The target was a bacterial acetyltransferase.

Target sequence: MARYFKKMVGTKCYLSPVNPDDFEKYTEWLNDPEISQNLLVNDKIFSLLKEKEILEDMAKNNDTTFTIVDVNTDKPLGNCSLNNVDNINQTATLGIFIGDKEYLSKGYGTEAMELLLDYGFNALNLQNIMLEVFDYNKRAIKAYEKVGCKVIGKRRQAKFFNNKRYDIIFMDILKDEFLNIRE

Starting minibinder sequence: MKRYFAYKFFTKKLREISKDEYDDDMEFYFEEAHEALGRDEFSDEEIKAYAVKNHGQALIIVEEN

The predicted pose of the binder on its target:
């Protein structure tokens, strides 16, 4: 059984450092088409061995990747990360997914994203956090807008999936847009 | 006339929003509730309650003279 640590705690979930012992769960999530279709890596197949190696590398070399864990059951629900952290320009790219289908659409992704943004803006002193989302993932685009993200552009026809091409939508959020800046 | 607001509990931020944004938000939370609960019909009060409980957002209408 994987151990988790309450690095950042919300009302529904907490963010924990990645535990490589979760490799079976991550492999299940990443090979489930219902989950993976919305991920940038949806064209890759992950073996148990490969996923364990990836998680071990994350645990050793990536301080900004977290497992999303249910606060009531300590069940792993998904993953979120700040990637390409640039400490000079104070920027990063956000990634997030909920892998447990029973927890979709119940606000766990929203809270995990809010916890991660708070960490990025307040603990890492970032100024701008960006993300990418496929144009067909309309629910995610709306969810990001409600968190405060804005569409900044799209890379046209940049994703080939199921014999069709889709745009990649770029969104971002600034520190003062997320935090309560008083006027 | 009516004024529309969104309150986000995590950031404690109150925003005045347009009627169009209010309607879009109500549709989004309807679809979230539909997917999570498997129901096809909700009252506005049920949708607003779902948004508060699950997504930490209150949607508010203020009626003015």
């Amino acid at each position: 059984m994987a151990r988790y640590f309450k690095k950042m705690v919300g009302t529904k979930c907490y963010l924990s450092p990645v535990n490589p012992d979760d490799f079976e769960k991550y492999t299940e999530w990443l090979n489930d088409p219902e989950i993976s279709q919305n991920l940038l890596v949806n064209d890759k197949i992950f073996s148990l061995l490969k996923e364990k190696e990836i998680l071990e590398d994350m645990a050793k070399n990536n301080d900004t990747t977290f497992t999303i864990v249910d606060v009531n059951t300590d069940k792993p629900l998904g993953n979120c990360s700040l990637n390409n952290v640039d400490n000079i320009n104070q920027t990063a790219t956000l990634g997030i997914f909920i892998g447990d289908k029973e927890y979709l659409s119940k606000g766990y992704g929203t809270e995990a994203m809010e916890l991660l943004l708070d960490y990025g803006f307040n603990a890492l002193n970032l100024q701008n956090i960006m993300l990418e989302v496929f144009d067909y993932n309309k629910r995610a685009i709306k969810a990001y807008e409600k968190v405060g993200c804005k569409v900044i552009g799209k890379r046209r026809q940049a994703k080939f999936f199921n014999n069709k091409r889709y745009d990649i939508i770029f969104m971002d959020i600034l520190k003062d847009e997320f935090l309560n800046i008083r006027e | 006339m009516k004024r529309y607001f969104a309150y986000k509990f995590f950031t404690k931020k109150l925003r005045e929003i347009s009627k169009d944004e209010y309607d879009d938000d109500m549709e989004f939370y309807f679809e979230e509730a539909h997917e999570a609960l498997g129901r096809d019909e909700f009252s506005d009060e049920e949708i607003k309650a779902y948004a508060v409980k699950n997504h930490g957002q209150a949607l508010i209408i203020v009626e003015e003279n």

All structures and binding outcomes described here came from computational prediction, and none was measured.

The H55Y mutant was compared with the starting design, and its predicted binding was judged better. In the binder's second helix, H55 had rested against target G107 and hydrogen-bonded to T110. Tyrosine lay along target S105, K106, G107 and T110 and formed hydrogen bonds to the backbone of S105 and G107. Its longer reach probably let it cover this loop while satisfying exposed backbone groups. The change was kept.

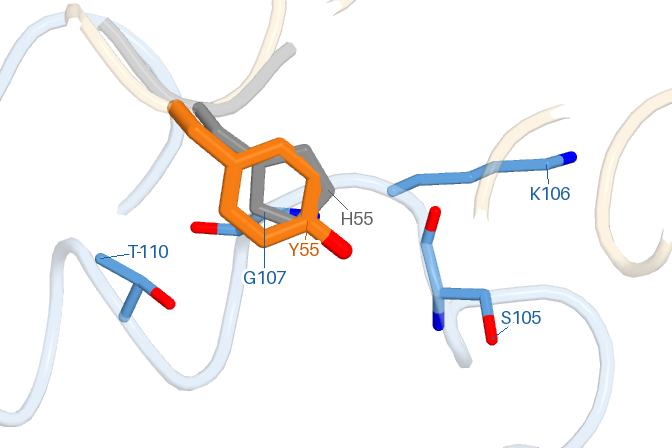
H55Y beside target S105, K106, G107 and T110, with the old side chain gray, the new one orange and the target's residues blue. In every panel, a dashed line is a polar contact in that particular model; the text follows the consensus of the predictions, so the two can differ.

For the D25G mutant, the predicted verdict was an improved binder. D25, in the first helix, had formed a salt bridge with target K146, which glycine hardly reached. Elsewhere, the backbone of binder K12 gained a hydrogen bond to target N180. Removing the side chain may have let the binder settle more comfortably, outweighing the lost charge pair. D25G joined H55Y in the best design so far.

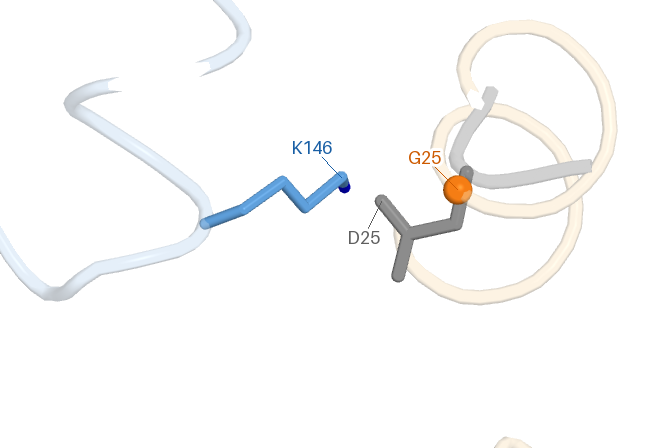
D25G near target K146.

When K8N+D24W was introduced, predicted binding was greatly weakened. On the binder's first strand, the short, neutral asparagine lost the salt bridge that K8 had made with target E114. In the first helix, tryptophan leaned against target K142 and K146, where D24 had only grazed K146. Binder K13 also lost its hydrogen bond to the target E177 backbone. The missing charge was a plausible cause, but the paired changes could not be separated.

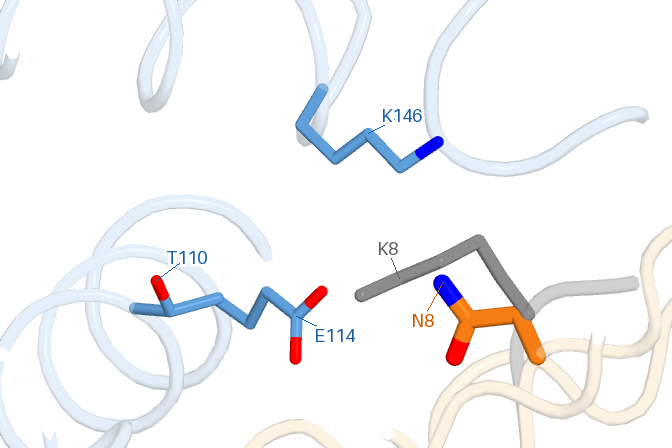
K8N with target T110, E114 and K146.

Our calculations indicated that F28W disfavored complex formation. F28, in the first helix, had lain against target K142, A143 and K146. Tryptophan kept those contacts and added a hydrogen bond to the target R139 backbone, while binder Y29 came against K146. However, binder K12 lost its bond to target N180. The larger ring may have shifted the binder enough to cost more than it gained.

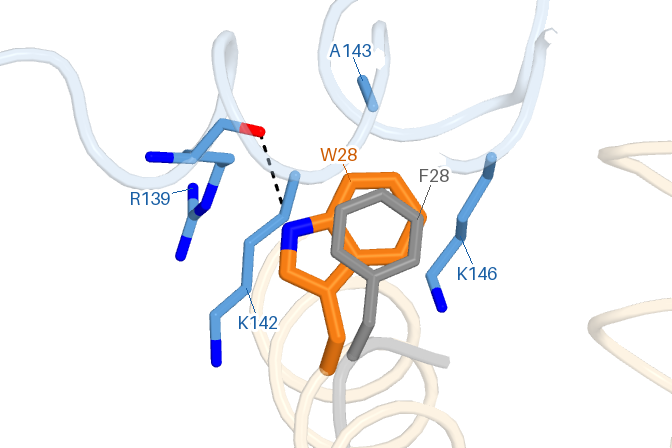
F28W among target R139, K142, A143 and K146.

The F10K+Q57E mutant was judged worse in predicted binding than the best design so far. Binder F10, in a loop, had nestled among target E114, L115, D118 and F178, whereas lysine merely brushed L115. On the third strand, E57 turned a faint contact with target K146 into a salt bridge, and binder E27 paired with target K142. But binder K8, T11 and K12 lost their contacts with E114, F178 and N180, respectively. The new charge pairs apparently could not compensate for the loosening around the loop.

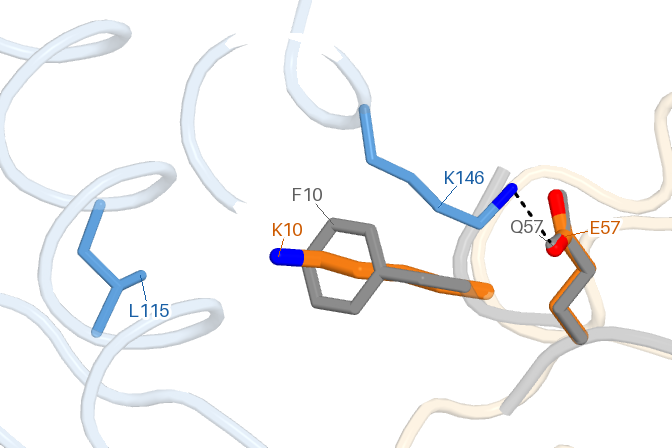
F10K+Q57E with target L115 and K146, the old binder laid onto the new pose.

The prediction for K8L+F28R was a severely impaired binder. The mutant could not be placed reliably on the target, so no new contacts could be read. Leucine removed the charge that had paired with target E114, and arginine put a positive charge where a ring had lain beside target K142 and K146. Either change could have been responsible.

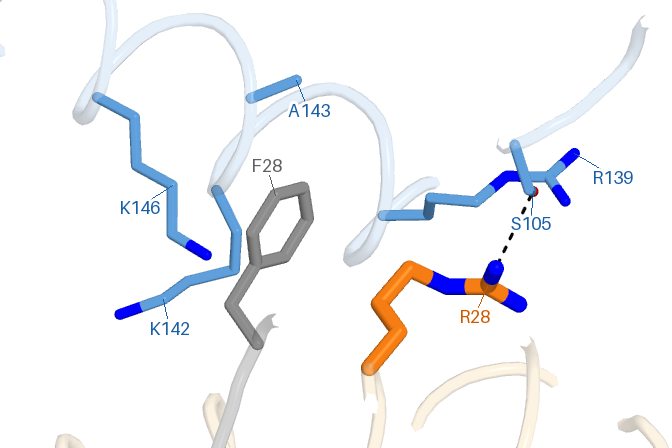
F28R with target S105, R139, K142, A143 and K146.

With Y55W in the best design so far, modelled binding was much weaker. Tyrosine had covered target S105, K106, G107 and T110, but the tryptophan mutant had no trustworthy bound position. Since tyrosine had also outperformed histidine, the site seemed to favor its particular shape and hydroxyl group, and extra aromatic bulk was no substitute.

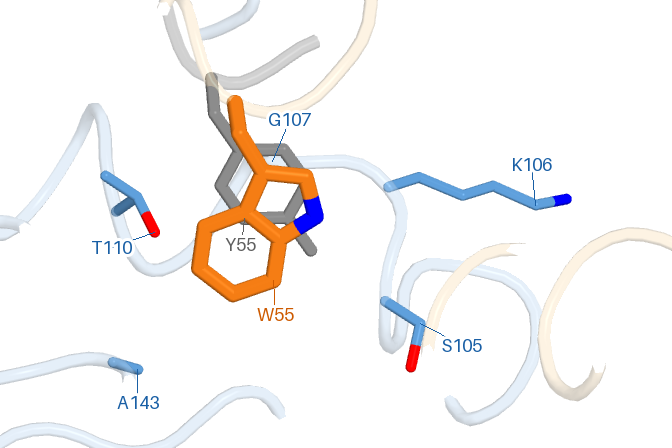
Y55W with target S105, K106, G107, T110 and A143.

Our calculations indicated that G25L strongly disfavored complex formation. Leucine pressed against target K146, which glycine had scarcely touched, yet binder T11, K12 and K13 lost their contacts with target F178, N180 and E177. Both aspartate and leucine had now fared worse than glycine, suggesting that a side chain here pushed the binder away from a better fit elsewhere.

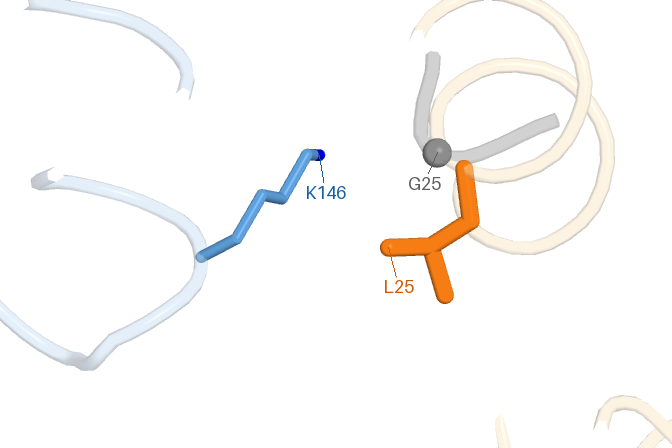
G25L near target K146.

The E31D mutant was judged equivalent in predicted binding. In the best design so far, E31 of the first helix only skimmed target R139 and K142, and the shorter aspartate kept a faint contact with R139. Binder K12 lost its bond to target N180 without evident cost. Position 31 appeared peripheral, and the change was not kept.

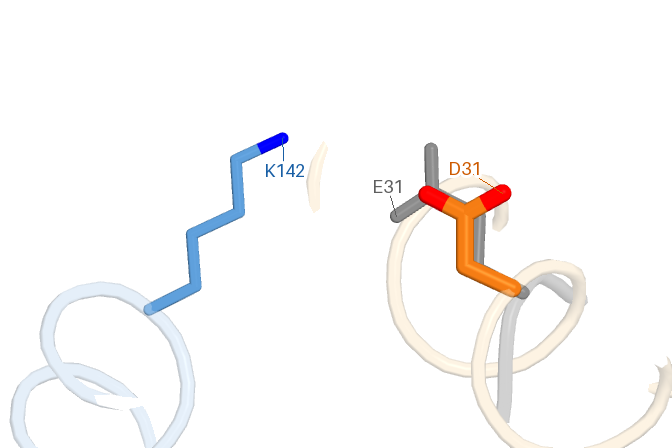
E31D near target K142.

For K8R+E35M, the computed verdict was an improved binder. Arginine preserved the salt bridge to target E114, while methionine in the first helix made less contact with target S105 than E35 had. Binder K13 gained hydrogen bonds to the backbone of target D176 and L179. This closer attachment may have explained the gain, though neither change could be credited alone. Both were carried forward.

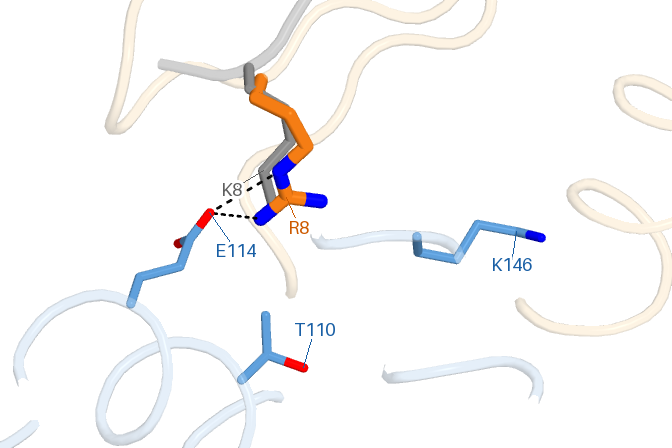
K8R with target T110, E114 and K146.

When F10P was introduced, predicted binding fell sharply. Proline made no lasting contact with the target, abandoning the patch formed by E114, L115, D118 and F178. Binder T11, K12 and K13 also lost contacts with target F178, N180 and D176, although Y55 regained its bond to the G107 backbone. Like lysine before it, proline lacked the broad hydrophobic ring that seemed to anchor this loop, and it may also have bent the backbone.

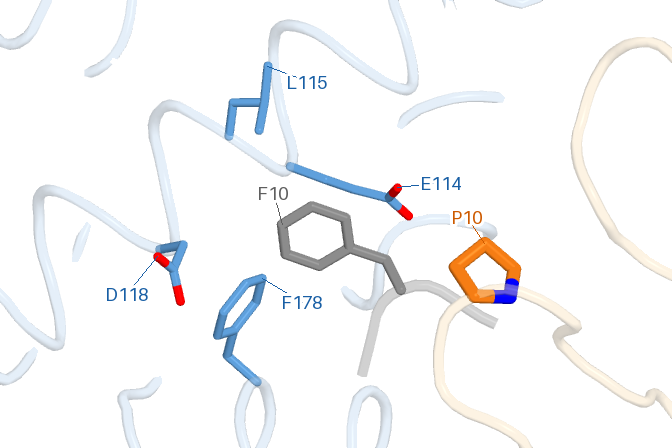
F10P facing target E114, L115, D118 and F178.

The calculations showed R8F strongly disfavoring complex formation. Phenylalanine could not form the salt bridge with target E114 and only grazed K146, while binder K12 and K13 lost hydrogen bonds to target N180 and D176. This single change supported what the earlier asparagine and leucine mutants had suggested: position 8 probably needed a long, positively charged side chain.

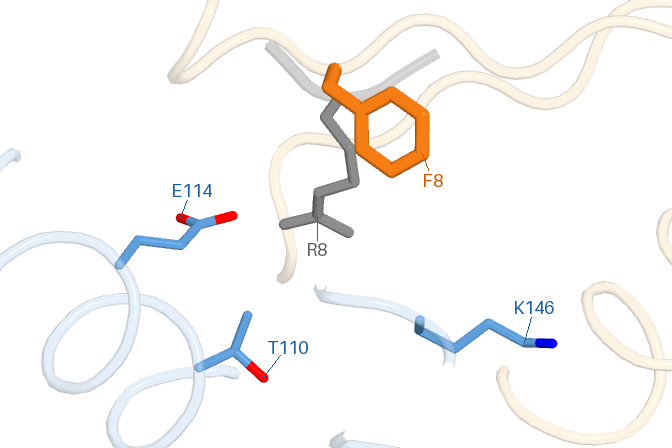
R8F with target T110, E114 and K146.

The K13R mutant was judged to match the best design so far in predicted binding. On the second strand, arginine reproduced lysine's hydrogen bonds to the backbone of target D176, E177 and L179, and added some contact with E177. Either flexible, positive side chain seemed able to serve these backbone carbonyls. Lysine was retained.

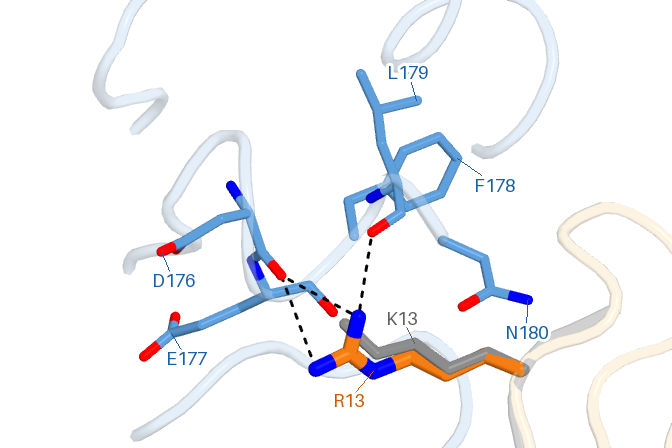
K13R beside target D176, E177, F178, L179 and N180.

K12V was predicted to give a badly impaired binder. The backbone of binder K12, on the second strand, had hydrogen-bonded to target N180. Valine barely reached that residue, while binder Y29 came against target K146. Branching close to the backbone may have altered how the strand sat. Still, E31D had lost the same bond harmlessly, so the contacts did not explain the size of the drop.

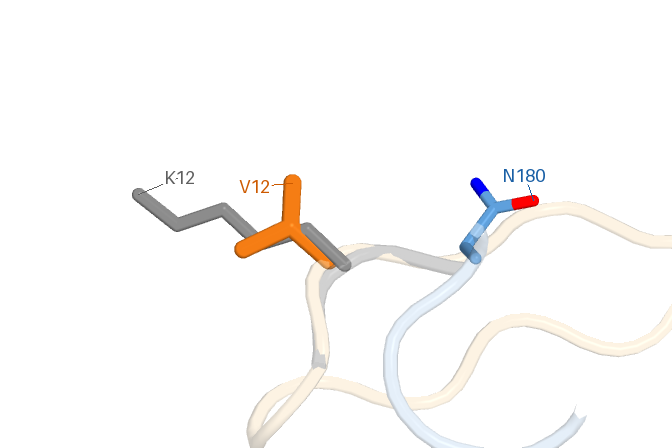
K12V near target N180.

When Q57E was introduced alone, predicted binding was essentially unchanged. Glutamate again formed a salt bridge with target K146, which glutamine had hardly touched, and binder Y29 also met K146. An exposed charge pair may gain little over contact with water. The change was not kept, and its neutrality pointed to F10K as the likely cause of the earlier pair's decline.

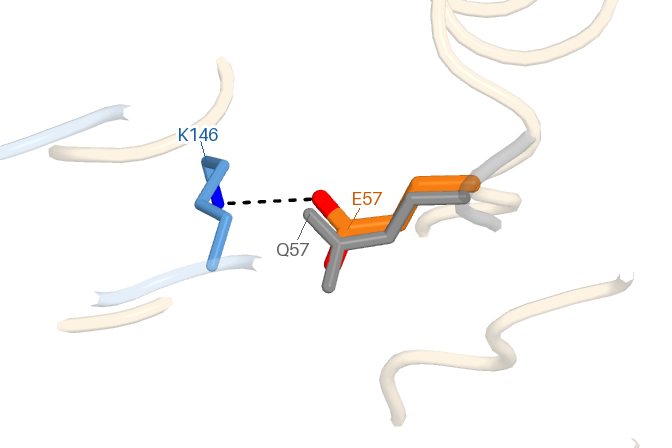
Q57E near target K146.

Our calculations indicated that K12Y+Y55T heavily disfavored complex formation. No dependable arrangement on the target emerged. Threonine was probably too short to replace Y55 along target S105, K106, G107 and T110, and binder position 12, beside target N180, had already proved sensitive. The harm could not be divided between the changes.

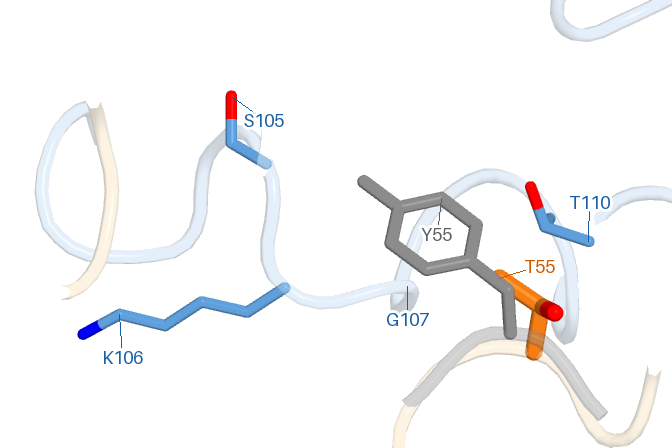
Y55T with target S105, K106, G107 and T110, the mutant laid onto the earlier design's pose.

The K13Y mutant was judged far worse in predicted binding. Lysine had bonded to the backbone of target D176, E177 and L179, but tyrosine found no stable contact. Binder K12 also lost its bond to target N180, while R8 gained one to the K146 backbone. Given that arginine was tolerated, this site seemed to need a flexible, positive hydrogen-bond donor, which a rigid, neutral ring could not imitate.

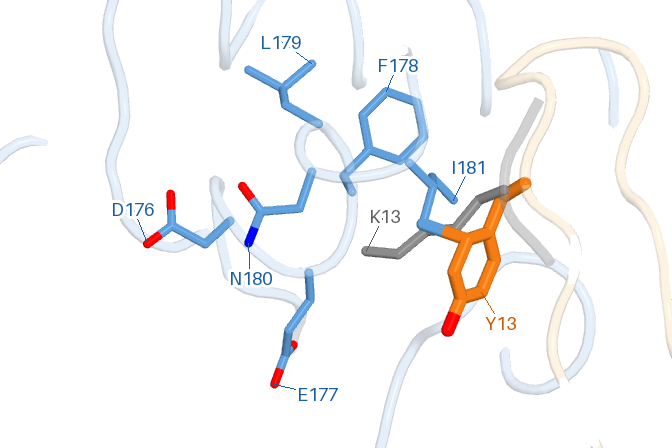
K13Y with target D176, E177, F178, L179, N180 and I181.

For F28Y, the predicted verdict was an equivalent binder. Tyrosine lay against target K142, A143 and K146 just as phenylalanine had, although binder E32 lost some close contact with target R139. The site apparently accepted an added hydroxyl more readily than the larger ring system of tryptophan. Phenylalanine stayed.

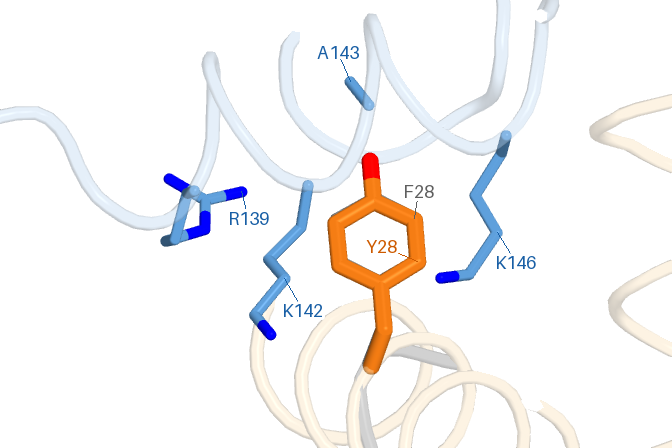
F28Y among target R139, K142, A143 and K146.

The best design overall carried K8R+D25G+E35M+H55Y. It was predicted to bind far better than the starting design, and its interface was modelled with confidence.

Final sequence: MKRYFAYRFFTKKLREISKDEYDDGMEFYFEEAHMALGRDEFSDEEIKAYAVKNYGQALIIVEEN

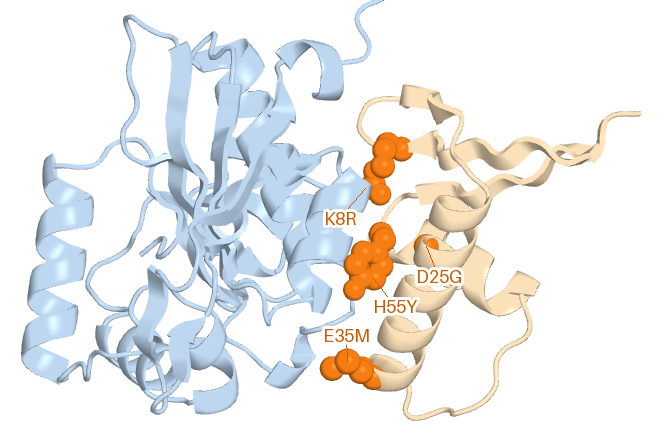
The whole final complex, with the target pale blue, the binder pale orange and the side chains that differ from the start shown as orange spheres.

Around the binder's first loop, the predictions favored a long positive side chain at position 8, facing target E114, and phenylalanine at 10, covering L115, F178 and their acidic neighbors. Binder T11 added contact with F178. They also favored retaining lysine at 12, whose backbone met target N180, and lysine or arginine at 13 for the backbone of target D176, E177 and L179.

Along the binder's helices, the predictions favored glycine at 25, phenylalanine or tyrosine at 28 against target K142, A143 and K146, and tyrosine at 55 across the stretch from target S105 to T110. Supporting contacts, never varied directly, came from binder E32 with target S105 and R139, A36 with S105 and K106, Y50 with the S105 backbone, and N54 with the target's own K12.

The predictions argued against removing the positive charge at binder positions 8 or 13, losing the ring at 10, or placing valine at 12, leucine at 25 or tryptophan at 28 or 55. Salt bridges to target K146 brought no evident advantage, and an extra local contact was generally a poor trade when it loosened the binder's hold on the target from D176 to N180.